The target is a PIN domain-containing protein from Pseudomonadota.

Target sequence: MKAVDTNVLARFFVNDPDDPEAGKQRPAAIQAMAGRAFVSLTVALEFEWVLRGFYELSSADVIRVLRALAGMPNVHLEGRDEMLTALEACESHKLDFADALHVARSGRCTGFVTFDKALARRAAKAALAVPVKLA

Starting nanobody, numbered sequentially along the chain: QVQLQESGGGLVQPGGSLRLSCAASGDILKFLMMGWYRQSPGKQRELVATIIGKDLTIHVYSVKGRFTISRENAKNAWYLQMNSLKPEDTGVYYCHALSGSQDNSWGQGTQVTVSS

The predicted pose of the binder on its target:
């Protein structure tokens, strides 16, 4: 089983005709994802930002790609259940993905502290791992 | 649970062609992925080709240009056209679906044997 980086994921999931170097790399990225691949949670988090910020995919398309990544049979995604919880919160309650993921990973704690009023308000409606409290 | 049924495998000479079919019991418009995996003797099951979402089509490099995945929404089915078959393509081919609810479904597998 081989670990893959964010660019391998990007080459696999995104066909970018305006980037010739990406096109040259895509066959190797597809081969890496065809066998058993490990995706760390930090790589998955960076990948969300790349899809949303660099490739400018819509929220719905970002969620769809990340759900496909989490469901791929040969992919071992670190923290898969926490990631699916975060994705549901993004889809149903309009949380930022990174925020939802941080809270979803905090299940060993009694609460999650933030200065972000929008996060605290939206998380109150979501079934996340811990209460989110404004500092 | 979506049920999947493969057909179209068999014995073929090198250079020959086969067409695999997968029929699904569910509405394939709701799937996140639909595709084909294969298991060669002594190896793990690996991706061959898949459709993700509406139109993202992926073929592994070893089959690109020789194999083509397609789908037929009206029949709740997808296909793998396999041309220019090589002995290395020998294995059990499984159709695969990932539902919108994150459930993976697999067919029972169909044997493809490429031998002179």
């Amino acid at each position: 089983m081989k670990a893959v980086d964010t660019n391998v994921l990007a080459r696999f999931f995104v066909n970018d005709p305006d980037d010739p170097e990406a096109g040259k790399q895509r066959p190797a990225a597809i081969q890496a994802m065809a066998g058993r691949a490990f995706v760390s949670l930090t790589v998955a988090l960076e990948f969300e930002w790349v899809l949303r910020g660099f490739y400018e995919l819509s929220s719905a398309d970002v969620i769809r790609v990340l759900r496909a990544l989490a469901g791929m049979p040969n992919v071992h995604l670190e923290g898969r259940d926490e990631m699916l919880t975060a994705l549901e919160a993004c889809e149903s309650h309009k949380l930022d993905f990174a925020d939802a993921l941080h809270v979803a990973r905090s299940g060993r704690c009694t609460g999650f502290v933030t200065f972000d009023k929008a996060l605290a308000r939206r998380a109150a409606k979501a079934a996340l791992a811990v209460p989110v409290k404004l500092a | 649970q979506v049920q999947l049924q493969e057909s179209g495998g068999g014995l073929v000479q090198p250079g020959g062609s086969l067409r695999l079919s997968c029929a699904a019991s569910g509405d394939i418009l709701k799937f996140l992925m639909m595709g084909w995996y294969r298991q060669s003797p002594g190896k793990q099951r690996e991706l061959v080709a898949t459709i993700i979402g509406k139109d993202l089509t992926i073929h592994v490099y070893s089959v690109k240009g020789r194999f083509t995945i397609s789908r037929e929404n009206a029949k709740n089915a997808w296909y793998l056209q396999m041309n220019s078959l090589k002995p290395e393509d020998t294995g059990v081919y499984y159709c695969h679906a990932l539902s919108g609810s994150q459930d993976n479904s697999w067919g029972q597998g169909t044997q493809v044997t490429v031998s002179s």

All structures and binding effects here come from computation rather than measurement.

## Design 1: Asn104

The first mutation is asparagine 104 to phenylalanine in the binder's CDR3, where the asparagine hydrogen-bonds to the backbone of target Gly71. Binding drops sharply, per the model. The ring cannot make that bond and only grazes Gly71 and Arg80, while binder Arg45 and Gln102 also lose hydrogen bonds. This spot seems to suit a small polar group.

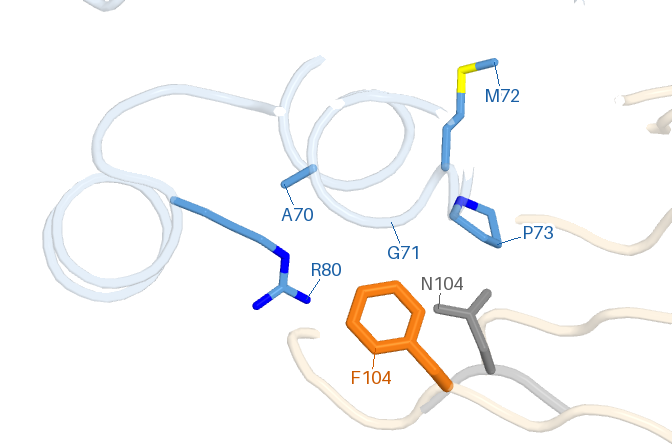
Asparagine 104 (gray) to phenylalanine (orange), with target residues including Gly71 and Arg80 in blue. Here and below, any dashes link polar atoms that lie close in one sampled model; the text counts only contacts that most of the models share.

## Design 2: Ile58 and Gln102

Isoleucine 58 to phenylalanine, in CDR2, comes with glutamine 102 to serine, in CDR3. The isoleucine rests on target Phe12 and Ile30; the glutamine bonds to the backbone of target Arg67 and lies against Arg67 and Leu84. With both mutations, affinity will probably decrease substantially.

Phe58 contacts target Phe13, Val14 and Val65 instead, and the shorter Ser102 hardly reaches target Arg80. Either change could be responsible.

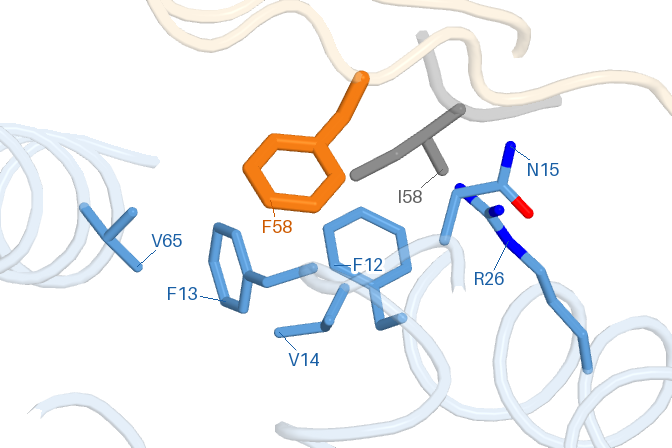
Isoleucine 58 to phenylalanine near target Phe12, Phe13, Val14 and Val65, with the old binder overlaid on the new pose.

## Design 3: Ile58

Next is isoleucine 58 to asparagine, again replacing the side chain on target Phe12 and Ile30. The predicted outcome for binding is a gain over the starting nanobody, making this the best design so far.

Asn58 keeps both contacts and adds hydrogen bonds to target Arg26 and the Phe12 backbone. A similarly sized amide probably satisfies polar groups that isoleucine cannot, although contacts elsewhere shift too.

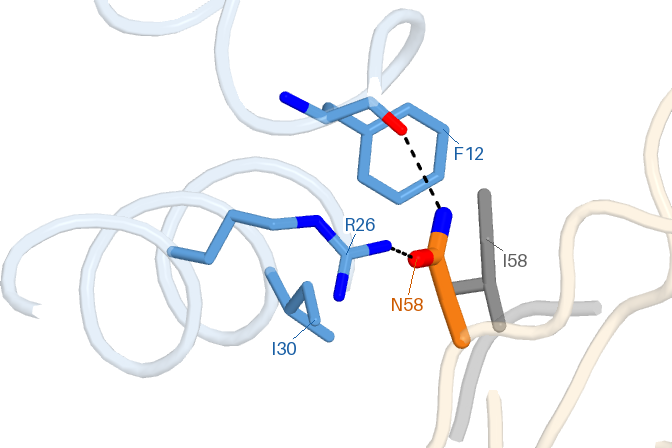
Isoleucine 58 to asparagine, with target Phe12, Arg26 and Ile30.

## Design 4: Gln102

Glutamine 102 to tyrosine changes a binder residue that now leans on target Leu84. Per the model, binding moves downward relative to the best design so far. The tyrosine touches Leu84 and hydrogen-bonds to target Arg67, but binder Ser101 loses its contact with that arginine. The rigid ring may crowd the loop.

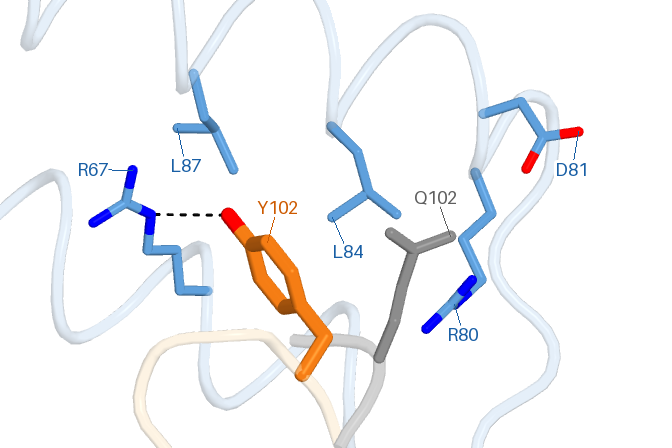
Glutamine 102 to tyrosine, with target Arg67, Arg80 and Leu84.

## Design 5: Phe31

In CDR1, phenylalanine 31 to tyrosine adds a hydroxyl to a ring that just brushes target Arg64. Predicted binding is on par with the best design so far, so phenylalanine stays. Tyr31 finds no lasting target contact, suggesting that this side chain contributes little.

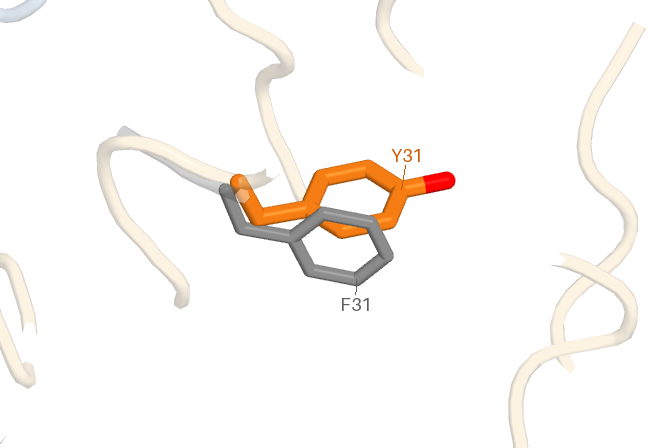
Phenylalanine 31 to tyrosine, with no target residue near enough to draw.

## Design 6: Leu32

Leucine 32 to methionine alters a CDR1 residue nestled against target Arg64, Arg67 and Ala68. For this variant, binding probably deteriorates. Methionine touches the same residues, though binder Ser101 loses contact with Arg67. The contacts explain little; perhaps branched leucine fits more snugly than a flexible chain.

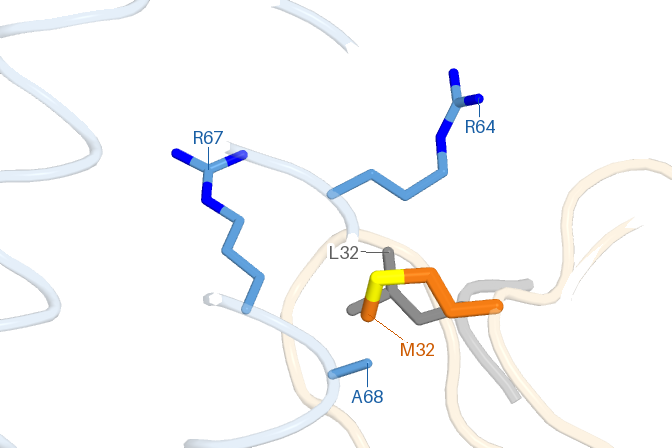
Leucine 32 to methionine, with target Arg64, Arg67 and Ala68.

## Design 7: Asn58

Asparagine 58 to phenylalanine replaces the binder's amide beside target Phe12, Arg26 and Ile30. Binding falls, per the model. The ring retains only the Phe12 contact and makes no hydrogen bonds, and binder Leu32 and Ile52 lose some packing. Together with the isoleucine comparison, this suggests that compact polarity matters more here than hydrophobic bulk.

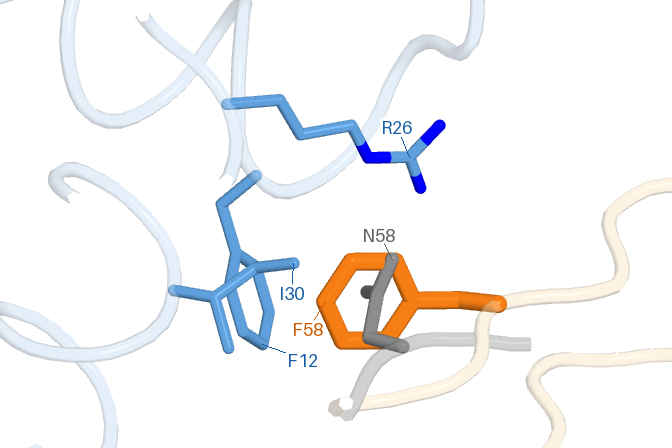
Asparagine 58 to phenylalanine beside target Phe12, Arg26 and Ile30, with the old binder overlaid on the new pose.

## Design 8: Ile52 and Ser99

This design pairs isoleucine 52 to threonine, in CDR2, with serine 99 to aspartate, in CDR3. The isoleucine sits against target Phe12 and Phe13, while the serine has no persistent partner. Affinity will probably increase, and both mutations join Asn58 in the best design so far.

Neither new residue touches the target consistently, though binder Leu56 gains contact with target Val14, and binder Gln102 with target Arg67. The loops may settle differently, or the negative charge may complement the target's arginines. Neither mutation can be credited alone.

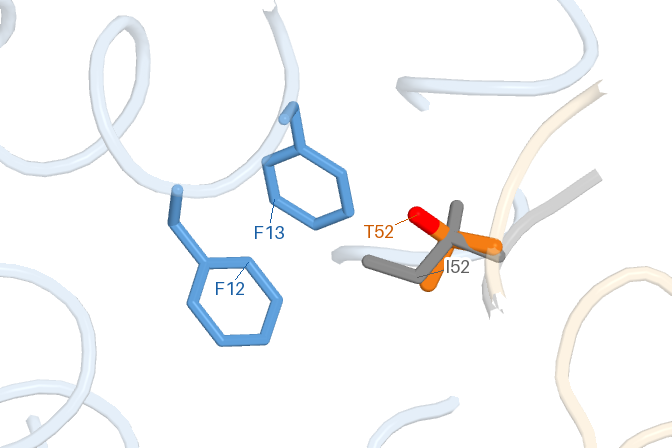
Isoleucine 52 to threonine, with target Phe12 and Phe13.

## Design 9: Lys54

Lysine 54 to serine removes a positive charge from CDR2, at a position with no regular target contact. The predicted outcome for binding is a wash, and lysine is retained. Serine also stays clear of the target, which likely explains the tolerance. Binder Gln102 gains backbone-directed hydrogen bonds without any apparent overall benefit.

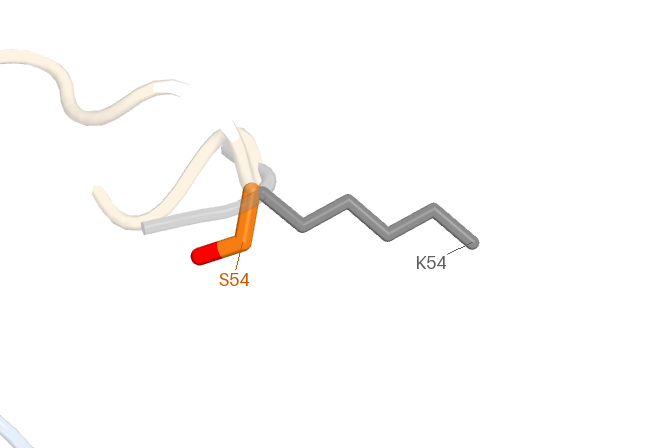
Lysine 54 to serine, with no target residue within drawing range.

## Design 10: Leu56

Leucine 56 to glutamate affects the CDR2 residue lying across target Phe13, Val14 and Asn15. Per the model, binding moves steeply downward. The complex has no reliable predicted arrangement, so new contacts cannot be assigned. Pressing a charge against this largely hydrophobic patch probably costs the glutamate its water with little in return.

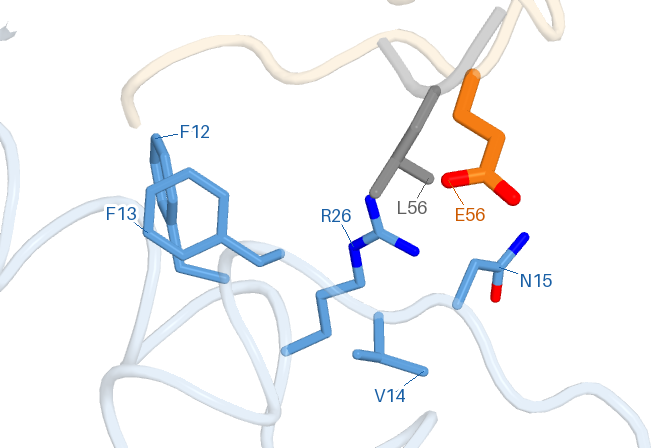
Leucine 56 to glutamate, with target Phe13, Val14 and Asn15.

## Design 11: His59

Histidine 59 to methionine changes a CDR2 residue that skims target Ile30. Computed binding matches that of the best design so far, and histidine remains. Methionine makes the same glancing contact, so the position seems peripheral.

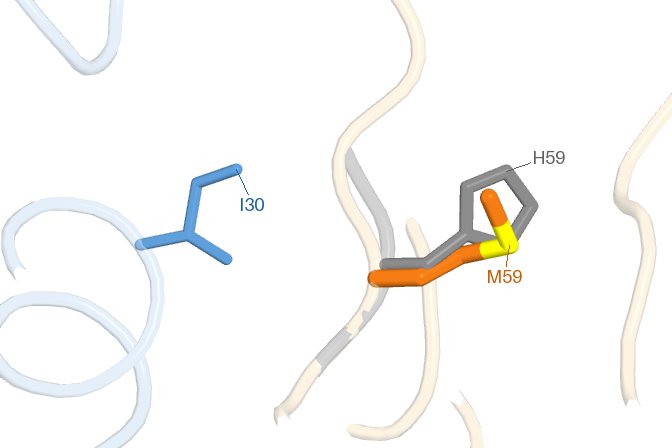
Histidine 59 to methionine, with target Ile30.

## Design 12: Phe31 and Leu98

Phenylalanine 31 to tryptophan accompanies leucine 98 to glutamine. The binder's phenylalanine now has no stable target contact, while the CDR3 leucine covers target Ala68 and Gly71. For this variant, binding probably deteriorates severely.

Trp31 remains off the target. Gln98 still touches Gly71 and bonds to the Ala68 backbone, but binder Asn104 loses its bond to Gly71. Added polarity over these small residues is a plausible cause, though the tryptophan cannot be ruled out.

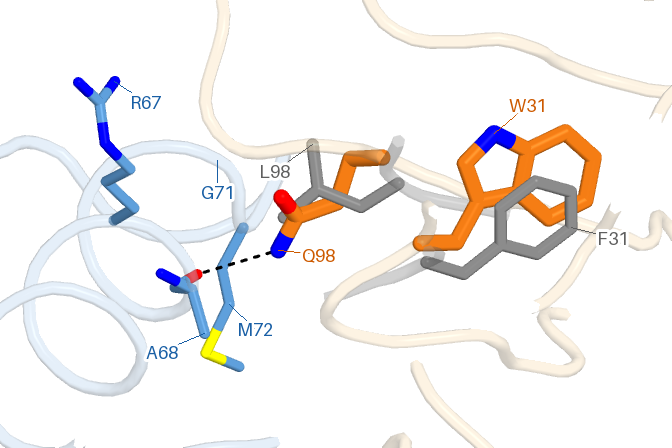
Leucine 98 to glutamine and phenylalanine 31 to tryptophan, with target Arg67, Ala68, Gly71 and Met72.

## Design 13: Leu32

Leucine 32 to glutamate puts a negative charge where the binder meets target Arg64, Arg67 and Ala68. Binding drops, per the model. Glu32 touches the same residues but forms no salt bridge. Since uncharged methionine also fares worse, leucine's shape may be what counts against alanine and the arginines' hydrocarbon stems.

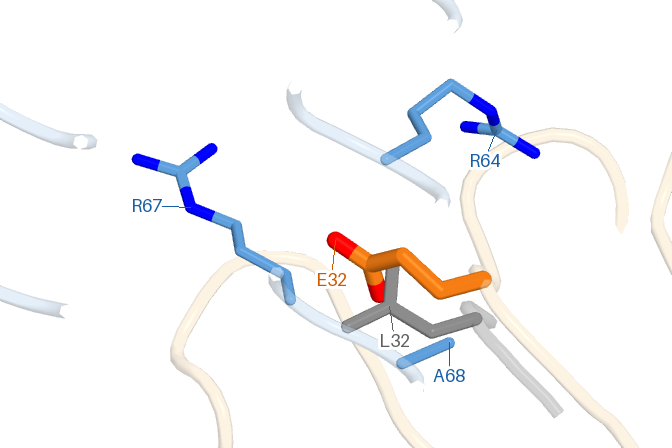
Leucine 32 to glutamate, with target Arg64, Arg67 and Ala68.

## Design 14: Gly100

Glycine 100 to glutamate adds a side chain where CDR3 only grazes target Arg67. Affinity will probably increase, and this becomes the best design so far.

Glu100 forms a salt bridge with target Arg64. Binder Gln102 also trades its packing on target Arg67 for hydrogen bonds to Arg80 and the backbones of Arg67 and Gly71. Unlike Glu32, this glutamate pairs with an arginine and sacrifices no hydrophobic side chain, which likely explains the benefit.

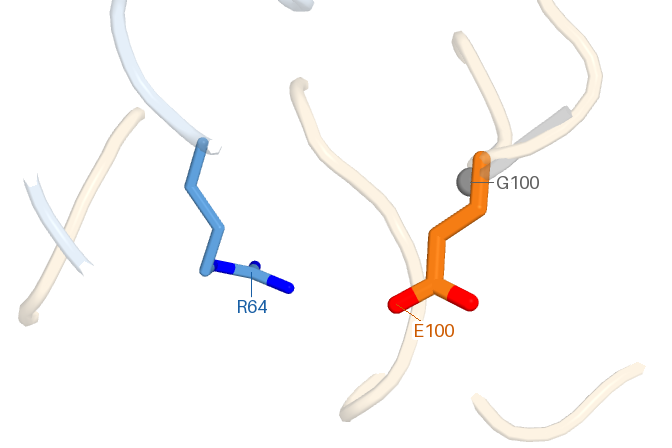
Glycine 100 to glutamate, with target Arg64.

## Design 15: Asp103

Aspartate 103 to asparagine neutralizes a CDR3 residue with no sustained target contact. Against the best design so far, the predicted binding outcome is a wash, so aspartate stays. Asn103 finds no partner either, suggesting that charge matters little here.

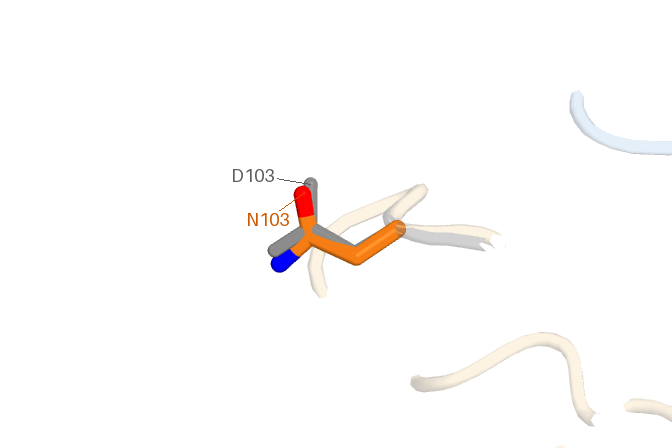
Aspartate 103 to asparagine, with no target residue close enough to show.

## What the target wants

The best design overall is Design 14, carrying Thr52, Asn58, Asp99 and Glu100. It is predicted to bind far better than the starting nanobody, with a confidently modelled interface.

Final sequence: QVQLQESGGGLVQPGGSLRLSCAASGDILKFLMMGWYRQSPGKQRELVATITGKDLTNHVYSVKGRFTISRENAKNAWYLQMNSLKPEDTGVYYCHALDESQDNSWGQGTQVTVSS

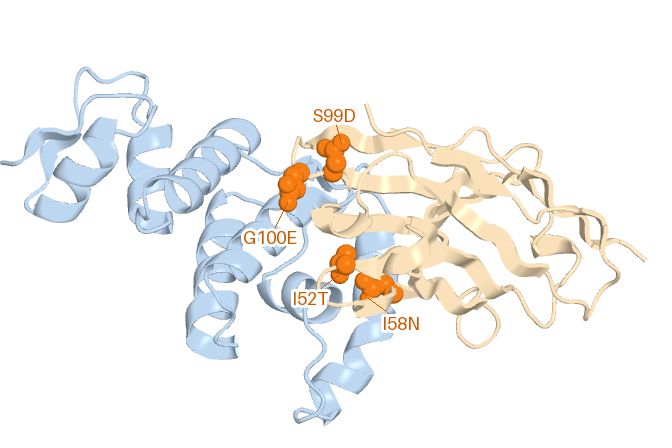
The final complex, with the target pale blue, the binder pale orange and the mutated side chains as orange spheres.

The predictions favor hydrophobic side chains at binder positions 56, over target Phe13 and Val14, and 32, against target Arg64, Arg67 and Ala68. Leucine serves at both and, less certainly, at 98. Binder His96 and Trp106 rest on target Pro73 but are untested.

Around that packing, the predictions favor well-placed polar groups on the binder: Asn58 for target Phe12 and Arg26, Glu100 for target Arg64, and Gln102 and Asn104 for the backbone of target Gly71. Thr52 and Asp99 are supported only as a pair, while positions 31, 54, 59 and 103 tolerate the single mutations tried.

The predictions argue against aromatic rings at binder positions 58, 102 and 104, glutamate at 32 or 56, and methionine at 32. Negative charge looks most useful where it can reach an arginine while leaving the hydrophobic contacts intact.